Biochemist: The target is UPF0598 protein F59C6.12-like isoform X1, from Folsomia candida: MLQRFLRRNYSQVVYKQGQENHKDPKIREYFYFVDHNGMLFLDDSRMKNFTSAFKDPVFLTFFLRNLKHNPYSDYKDAFPYVSLCGVERNYTRCDDLPIVFTKLTGSTLHYGYYTDKLTVNFFPEKLQIASNGRLYHPTFLKLPKVENGLLRSQLVMDLSSKLIYDTNNKAIGIRWDGKETLFSIK

The starting design is a 70-residue minibinder: MSPEEIAEEIVKKAPNAAAQIERINKKTKGSEEAIELTKAMIKYAKENNGEYTEETLKAILKIFEEELEE

A model of the two together, with the target as the first chain:
Amino acid sequence: MLQRFLRRNYSQVVYKQGQENHKDPKIREYFYFVDHNGMLFLDDSRMKNFTSAFKDPVFLTFFLRNLKHNPYSDYKDAFPYVSLCGVERNYTRCDDLPIVFTKLTGSTLHYGYYTDKLTVNFFPEKLQIASNGRLYHPTFLKLPKVENGLLRSQLVMDLSSKLIYDTNNKAIGIRWDGKETLFSIK
Amino acid sequence: MSPEEIAEEIVKKAPNAAAQIERINKKTKGSEEAIELTKAMIKYAKENNGEYTEETLKAILKIFEEELEE
């Protein structure tokens, strides 16, 4: 009973930004949040909006390139991901997935903001749709890296003229390069 | 300010890699300058701050080296 309650109430996790790891005081621990638009915040930021988001392209590129499933028992339930920089552990949690595709240029999906360095090839036959209508695509990264990314809502809206809809106006597929492809179910 | 003075200021005032990377980018005009400033920061850290800061700065150096190689 207590374990289920603690899992559902992640906001009760106590930490301080820059705290020392309890086993190795050289290790410094930081806590981040990725929203469904793919913006990166300190997890304890009072406001999570465009103003408070991290914007430095070098840091964002590095953070996302080094993001992986959290291999440590420390904070794993509340912060399932981590990005490492030297002795710094950047524990990360998110609205949905910590990799969020922000734009599609030609056949290239981009993730992260303010950088063109984080890309994967777009394969419309690899798109998956969840019951809530969100679309997902593989990153083609190997474990322990994050295997899938969320298409942010604005990107899906930008693609709307290429989407195939059923009689209930639900997106079921995409027209791309003269081919029609139905989504897989996530 | 000399590169050494800039390096000292960043190591002393920026609390983590995120802040250090942002300050390096603001003080330099591209990856080559960022690499040289980061090397100066590593030198300062070896002389003053010990293994903790040096290890993180070496990770930052690698970041800017990869930027140059792209």

Where do they meet?

Structural biologist: Binder helices 2 and 4 cover a hydrophobic patch formed by the target's Val58, Phe59, Phe62 and Cys85, with charged residues around it. All structures and binding effects here are computed, not measured.

Biochemist: Would you keep or drop the binder mutant with p.Ile21Leu, p.Ile60Met and p.Glu67Lys?

Structural biologist: Drop it; predicted binding suffers badly, and no reliable pose emerges. Ile21 rests on the target's Val58 and Phe59, while Ile60 has no steady contact. Glu67 pairs with target Lys117, so lysine could bring repulsion, but no edit is isolated.

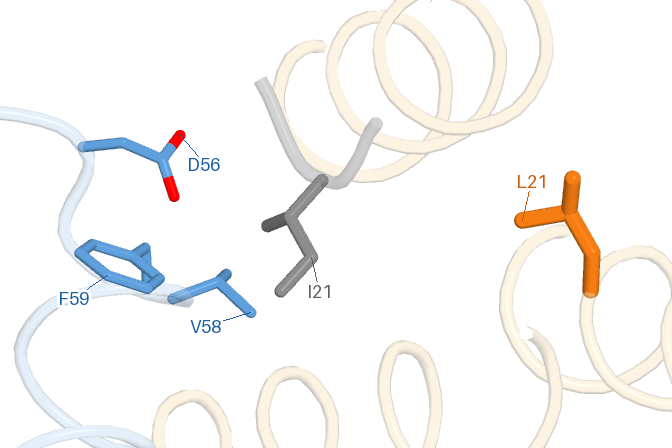
Close-up of p.Ile21Leu on the earlier pose, with the old side chain gray, the new one orange, and target Asp56, Val58 and Phe59 blue. Throughout, dashed lines are the polar contacts of just the one model drawn; the description keeps to bonds found in a majority of the models.

Biochemist: Your verdict on p.Ala17Pro, p.Asn25Leu and p.Tyr52Pro?

Structural biologist: A major predicted hindrance, leaving no trustworthy pose. Ala17's backbone hydrogen-bonds to target Glu88, Asn25 bonds to target Asp56, and Tyr52 lies against target Arg28 and Val87. Proline lacks a backbone NH and can disrupt helices, while leucine's side chain cannot hydrogen-bond. Any could contribute.

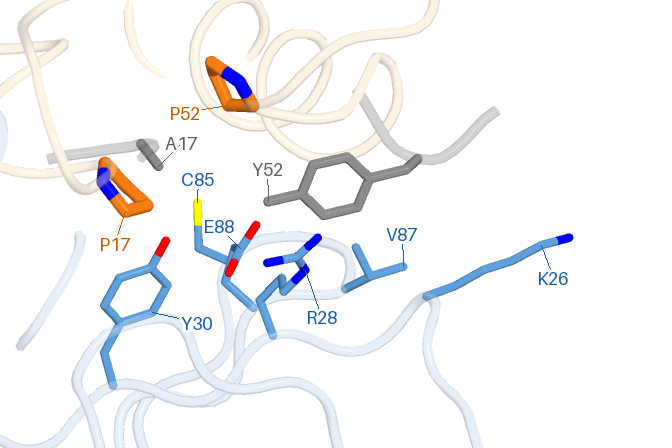
p.Ala17Pro and p.Tyr52Pro, with target Arg28, Val87 and Glu88.

Biochemist: Rate p.Ile21Asn, p.Ile60Thr and p.Glu67Arg.

Structural biologist: They hurt severely in the prediction, and the binder's placement becomes uncertain. Two hydrophobic side chains turn polar, one facing target Val58 and Phe59, and a positive charge replaces the partner of target Lys117. Both changes are plausible causes.

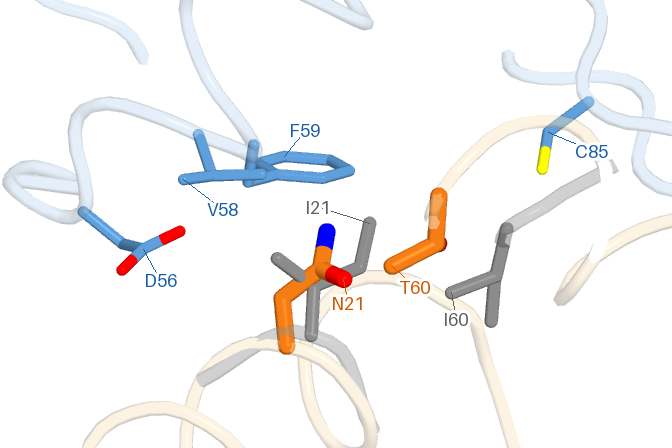
p.Ile21Asn and p.Ile60Thr, with target Val58, Phe59 and Cys85.

Biochemist: Where does p.Tyr52Arg land relative to the starting design?

Structural biologist: Above it in predicted binding, so it becomes the incumbent. Tyrosine touches the target's Arg28 and Val87, whereas arginine finds no steady partner in this model. The contacts don't explain the gain.

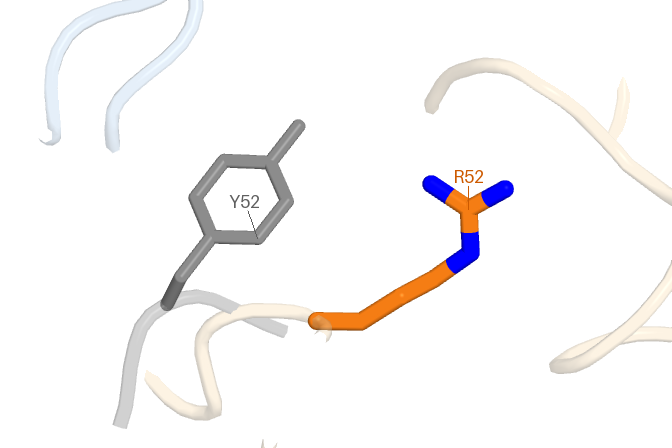
p.Tyr52Arg, with the old binder laid onto the new pose and no target residue near enough to draw.

Biochemist: Keep or drop p.Asn25His?

Structural biologist: Either way; predicted binding hardly shifts, so the incumbent stays. Histidine preserves asparagine's hydrogen bond to target Asp56 and also leans on target Pro57 and Val58. The bond may matter more than the extra surface.

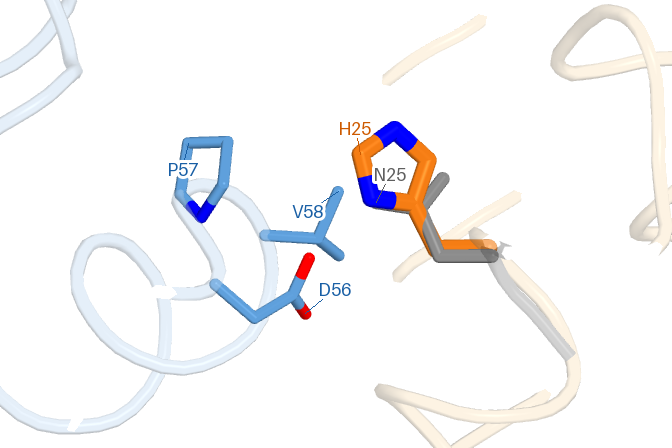
p.Asn25His, with target Asp56, Pro57 and Val58.

Biochemist: Is p.Thr56Asn a help, a hindrance or neither?

Structural biologist: A hindrance, as modelled. Asparagine retains threonine's hydrogen bond to the backbone of target Val87 and adds one to target Glu88, while binder Glu67 slips off target Val58. An added hydrogen bond doesn't guarantee a better design.

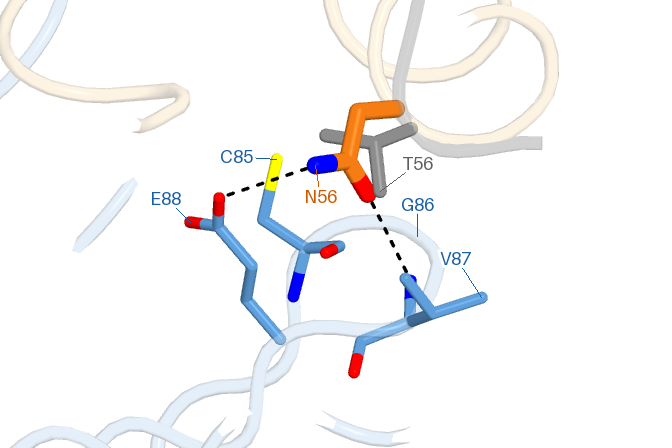
p.Thr56Asn, with target Cys85, Val87 and Glu88.

Biochemist: How do you rate p.Thr53Lys with p.Ile63Phe?

Structural biologist: They help predicted binding, and both carry forward. Binder position 53 has no steady contact before or after. Ile63 touches target Phe62, but phenylalanine also reaches target Val58 and Thr61, and binder Ile21 now meets that same Phe62. Fuller hydrophobic packing is a plausible reason, though neither edit appears alone.

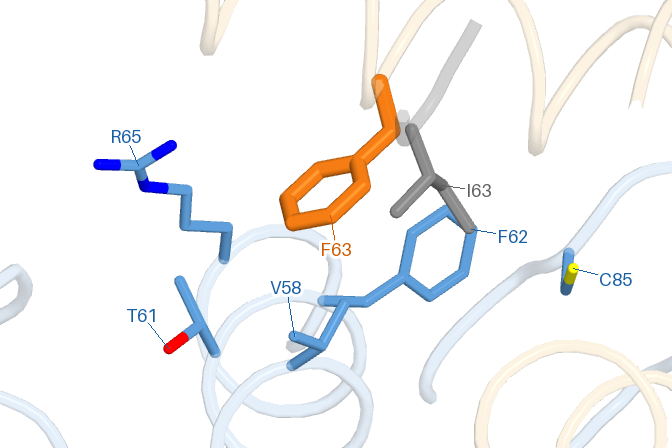
p.Ile63Phe, with target Val58, Thr61 and Phe62.

Biochemist: Where do p.Lys12Glu and p.Asn25His land against this incumbent?

Structural biologist: On par computationally, so neither is adopted. The charge reversal on binder helix 1 has no steady target contact. Histidine again holds the bond to target Asp56 and adds contact with target Pro57.

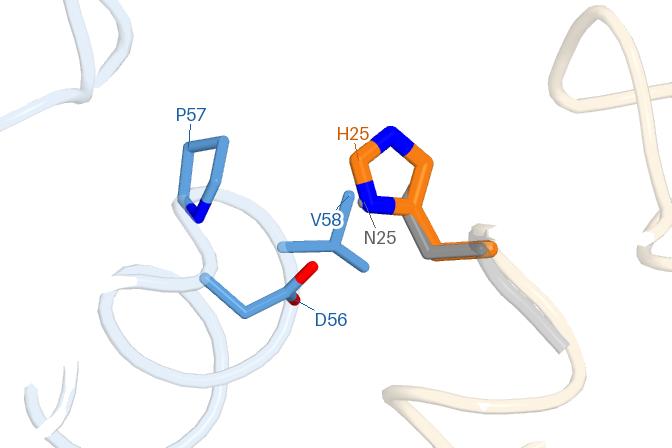
p.Asn25His, with target Asp56, Pro57 and Val58.

Biochemist: Would you keep p.Arg52Tyr with p.Phe63Tyr?

Structural biologist: Drop them; predicted binding suffers. In the incumbent, Arg52 now lies against the target's Lys26, Arg28 and Val87, despite the like charges. Tyrosine there gives up Lys26 and hydrogen-bonds to target Glu88. Tyr63 retains phenylalanine's contacts and adds target Arg65. The loss fits arginine's earlier advantage over tyrosine, but the hydroxyl at 63 could also cost something.

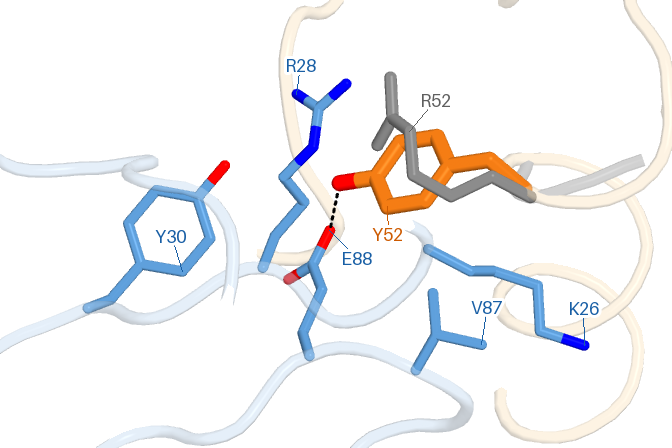
p.Arg52Tyr, with target Lys26, Arg28, Val87 and Glu88.

Biochemist: What's the verdict on p.Arg52Gly and p.Ala59Val?

Structural biologist: Neither help nor hindrance in the prediction; the incumbent stands. Glycine only grazes target Lys26 and Val87. Valine keeps alanine's contact with target Cys85 and reaches target Phe62, while binder Thr56 gains hydrogen bonds to the target's backbone. Perhaps gains offset losses, or arginine's contacts matter little.

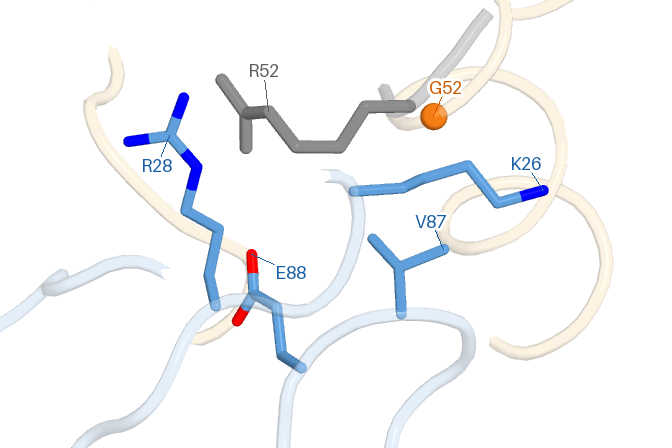
p.Arg52Gly, with target Lys26, Arg28 and Val87.

Biochemist: Rate p.Asn25His alone on this incumbent.

Structural biologist: Neutral, as computed, and not carried forward. Both side chains hydrogen-bond to target Asp56 and touch target Val58, suggesting that either donor will serve.

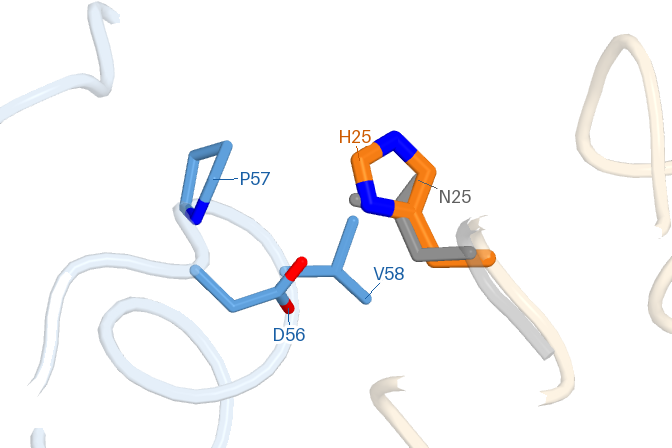
p.Asn25His, with target Asp56, Pro57 and Val58.

Biochemist: Where does p.Glu22Met land?

Structural biologist: Far below the incumbent in predicted binding. Glu22, on helix 2, sits against target Asp56. With methionine the binder adopts a different pose, in which this side chain has no steady partner. The lost contact alone doesn't explain that shift.

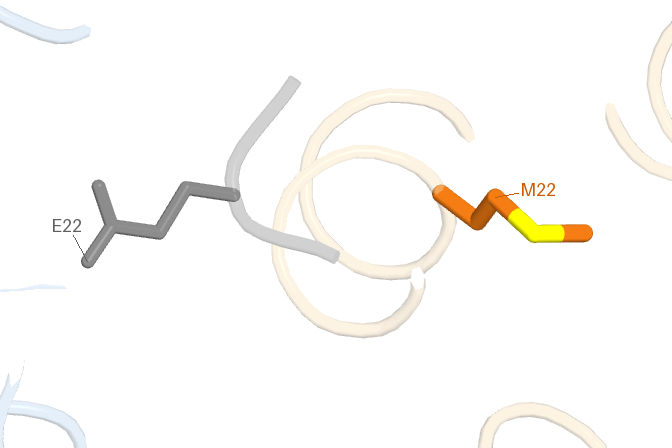
p.Glu22Met, with the old binder laid onto the new pose and no target residue within drawing range.

Biochemist: Keep or drop p.Ala7Gly with p.Glu67Leu?

Structural biologist: Drop them; predicted binding falls sharply, with no dependable pose. Glu67 forms salt bridges with target Arg65 and Lys117, which leucine cannot make. Ala7 has no steady target contact, but glycine might loosen helix 1, so the cause remains ambiguous.

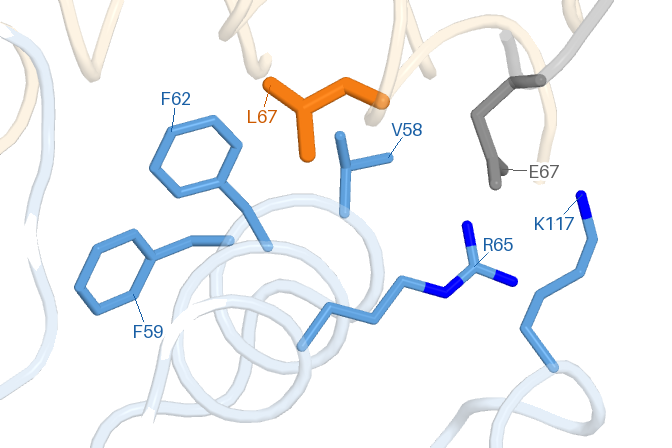
p.Glu67Leu on the earlier pose, with target Val58, Arg65 and Lys117.

Biochemist: And your verdict on p.Glu55Leu?

Structural biologist: A large predicted hindrance; the model can no longer place the binder confidently. Glu55, on helix 4, touches target Val87 and forms a salt bridge with target Lys26. Leucine offers bulk without charge, which suggests the carboxylate matters here.

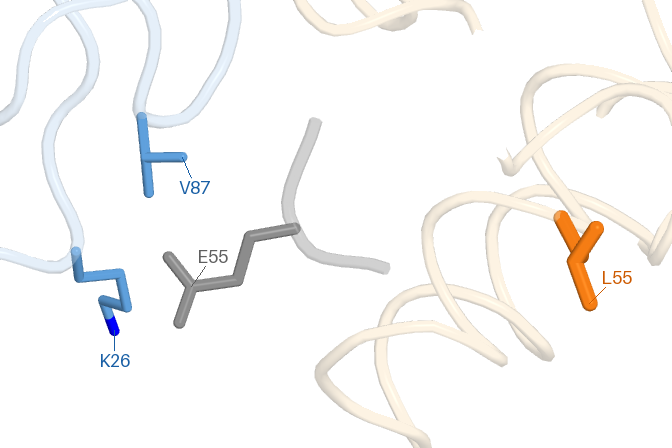
p.Glu55Leu on the earlier pose, with target Lys26 and Val87.

Biochemist: Rate p.Glu22Met, p.Asn48Lys and p.Thr56Asn together.

Structural biologist: They help predicted binding, giving a new incumbent. Where Glu22 touches only target Asp56, Met22 also reaches target Phe54 and Phe59, aromatic rings suited to its flexible, nonpolar chain. Asn56 trades threonine's contact with target Cys85 for hydrogen bonds to target Glu88 and the Val87 backbone. Binder position 48 has no steady contact either way. Met22 and Asn56 each fare worse alone, the latter in an earlier design, so the credit belongs to the combination.

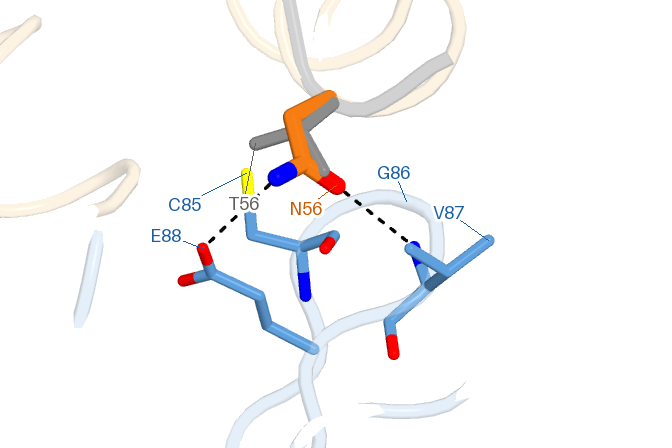
p.Thr56Asn, with target Cys85, Val87 and Glu88.

Biochemist: Where does p.Glu70Gly land?

Structural biologist: Level with the incumbent in the prediction, so glutamate stays. The binder's terminal residue loses its salt bridge to target Arg65. That bridge seems dispensable, perhaps because Glu67 also pairs with this arginine.

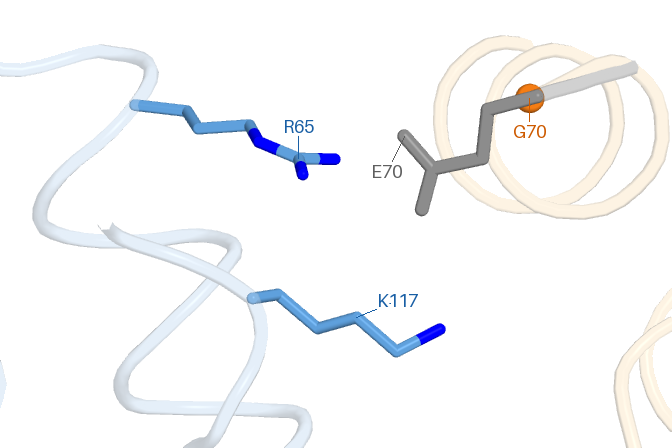
p.Glu70Gly, with target Arg65 and Lys117.

Biochemist: Would you keep p.Asn56Phe with p.Ile60Phe?

Structural biologist: Drop them; predicted binding is far worse, without a credible pose. Phenylalanine cannot reproduce Asn56's hydrogen bonds to target Val87 and Glu88, and Ile60 already touches target Cys85. The rings may also crowd this face of helix 4.

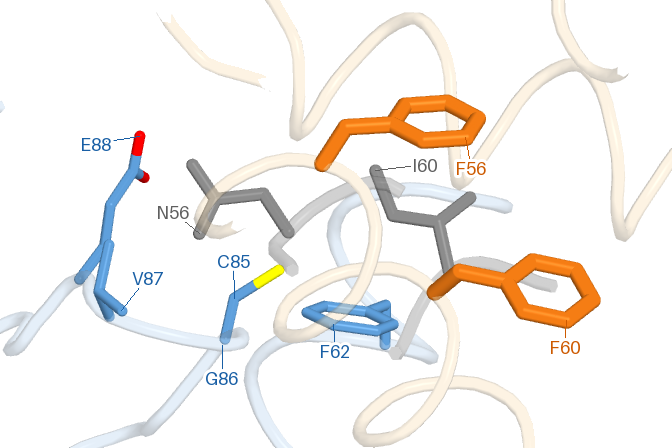
p.Asn56Phe and p.Ile60Phe on the earlier pose, with target Cys85, Val87 and Glu88.

Biochemist: Your verdict on p.Ala17Tyr and p.Ala18Ile?

Structural biologist: A severe hindrance, as modelled, with no settled pose. Ala17 touches target Cys85 and bonds through its backbone to target Glu88, while Ala18 meets target Phe59. Larger side chains probably obstruct that close approach, though I can't separate their effects.

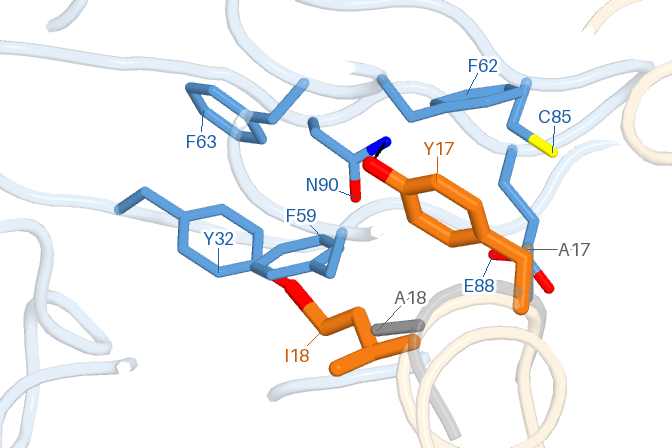
p.Ala17Tyr and p.Ala18Ile, with target Phe59, Cys85 and Glu88.

Biochemist: Which design is best overall?

Structural biologist: The one carrying p.Glu22Met, p.Asn48Lys, p.Tyr52Arg, p.Thr53Lys, p.Thr56Asn and p.Ile63Phe. Its predicted binding is far better than the start's, with a confidently modelled interface. Its sequence is: MSPEEIAEEIVKKAPNAAAQIMRINKKTKGSEEAIELTKAMIKYAKEKNGERKEENLKAILKFFEEELEE

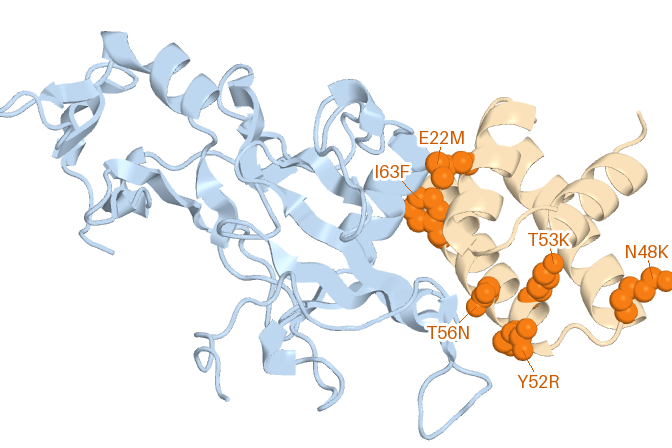
The whole final complex, with the target pale blue, the binder pale orange and side chains differing from the start as orange spheres.

Biochemist: So what does this target want from a binder?

Structural biologist: The predictions favor hydrophobic cover for the target's Val58, Phe59 and Phe62, supplied by binder Ile21, Phe63 and Phe64, with small residues at binder 17 and 18. Around that core, they favor glutamate at binder 55 facing target Lys26, and probably at 67 facing target Arg65 and Lys117. Binder 25 accepts asparagine or histidine as a donor to target Asp56. At binder 52 arginine beats tyrosine, for unclear reasons, and Met22 and Asn56 are favored only in combination, alongside Lys48.

The predictions argue against replacing the charge at binder 55 or 67, putting prolines in the contact helices, and adding bulk at 17 and 18 or aromatic rings at 56 and 60. Of those warnings, only the one for Glu55 rests on an isolated edit.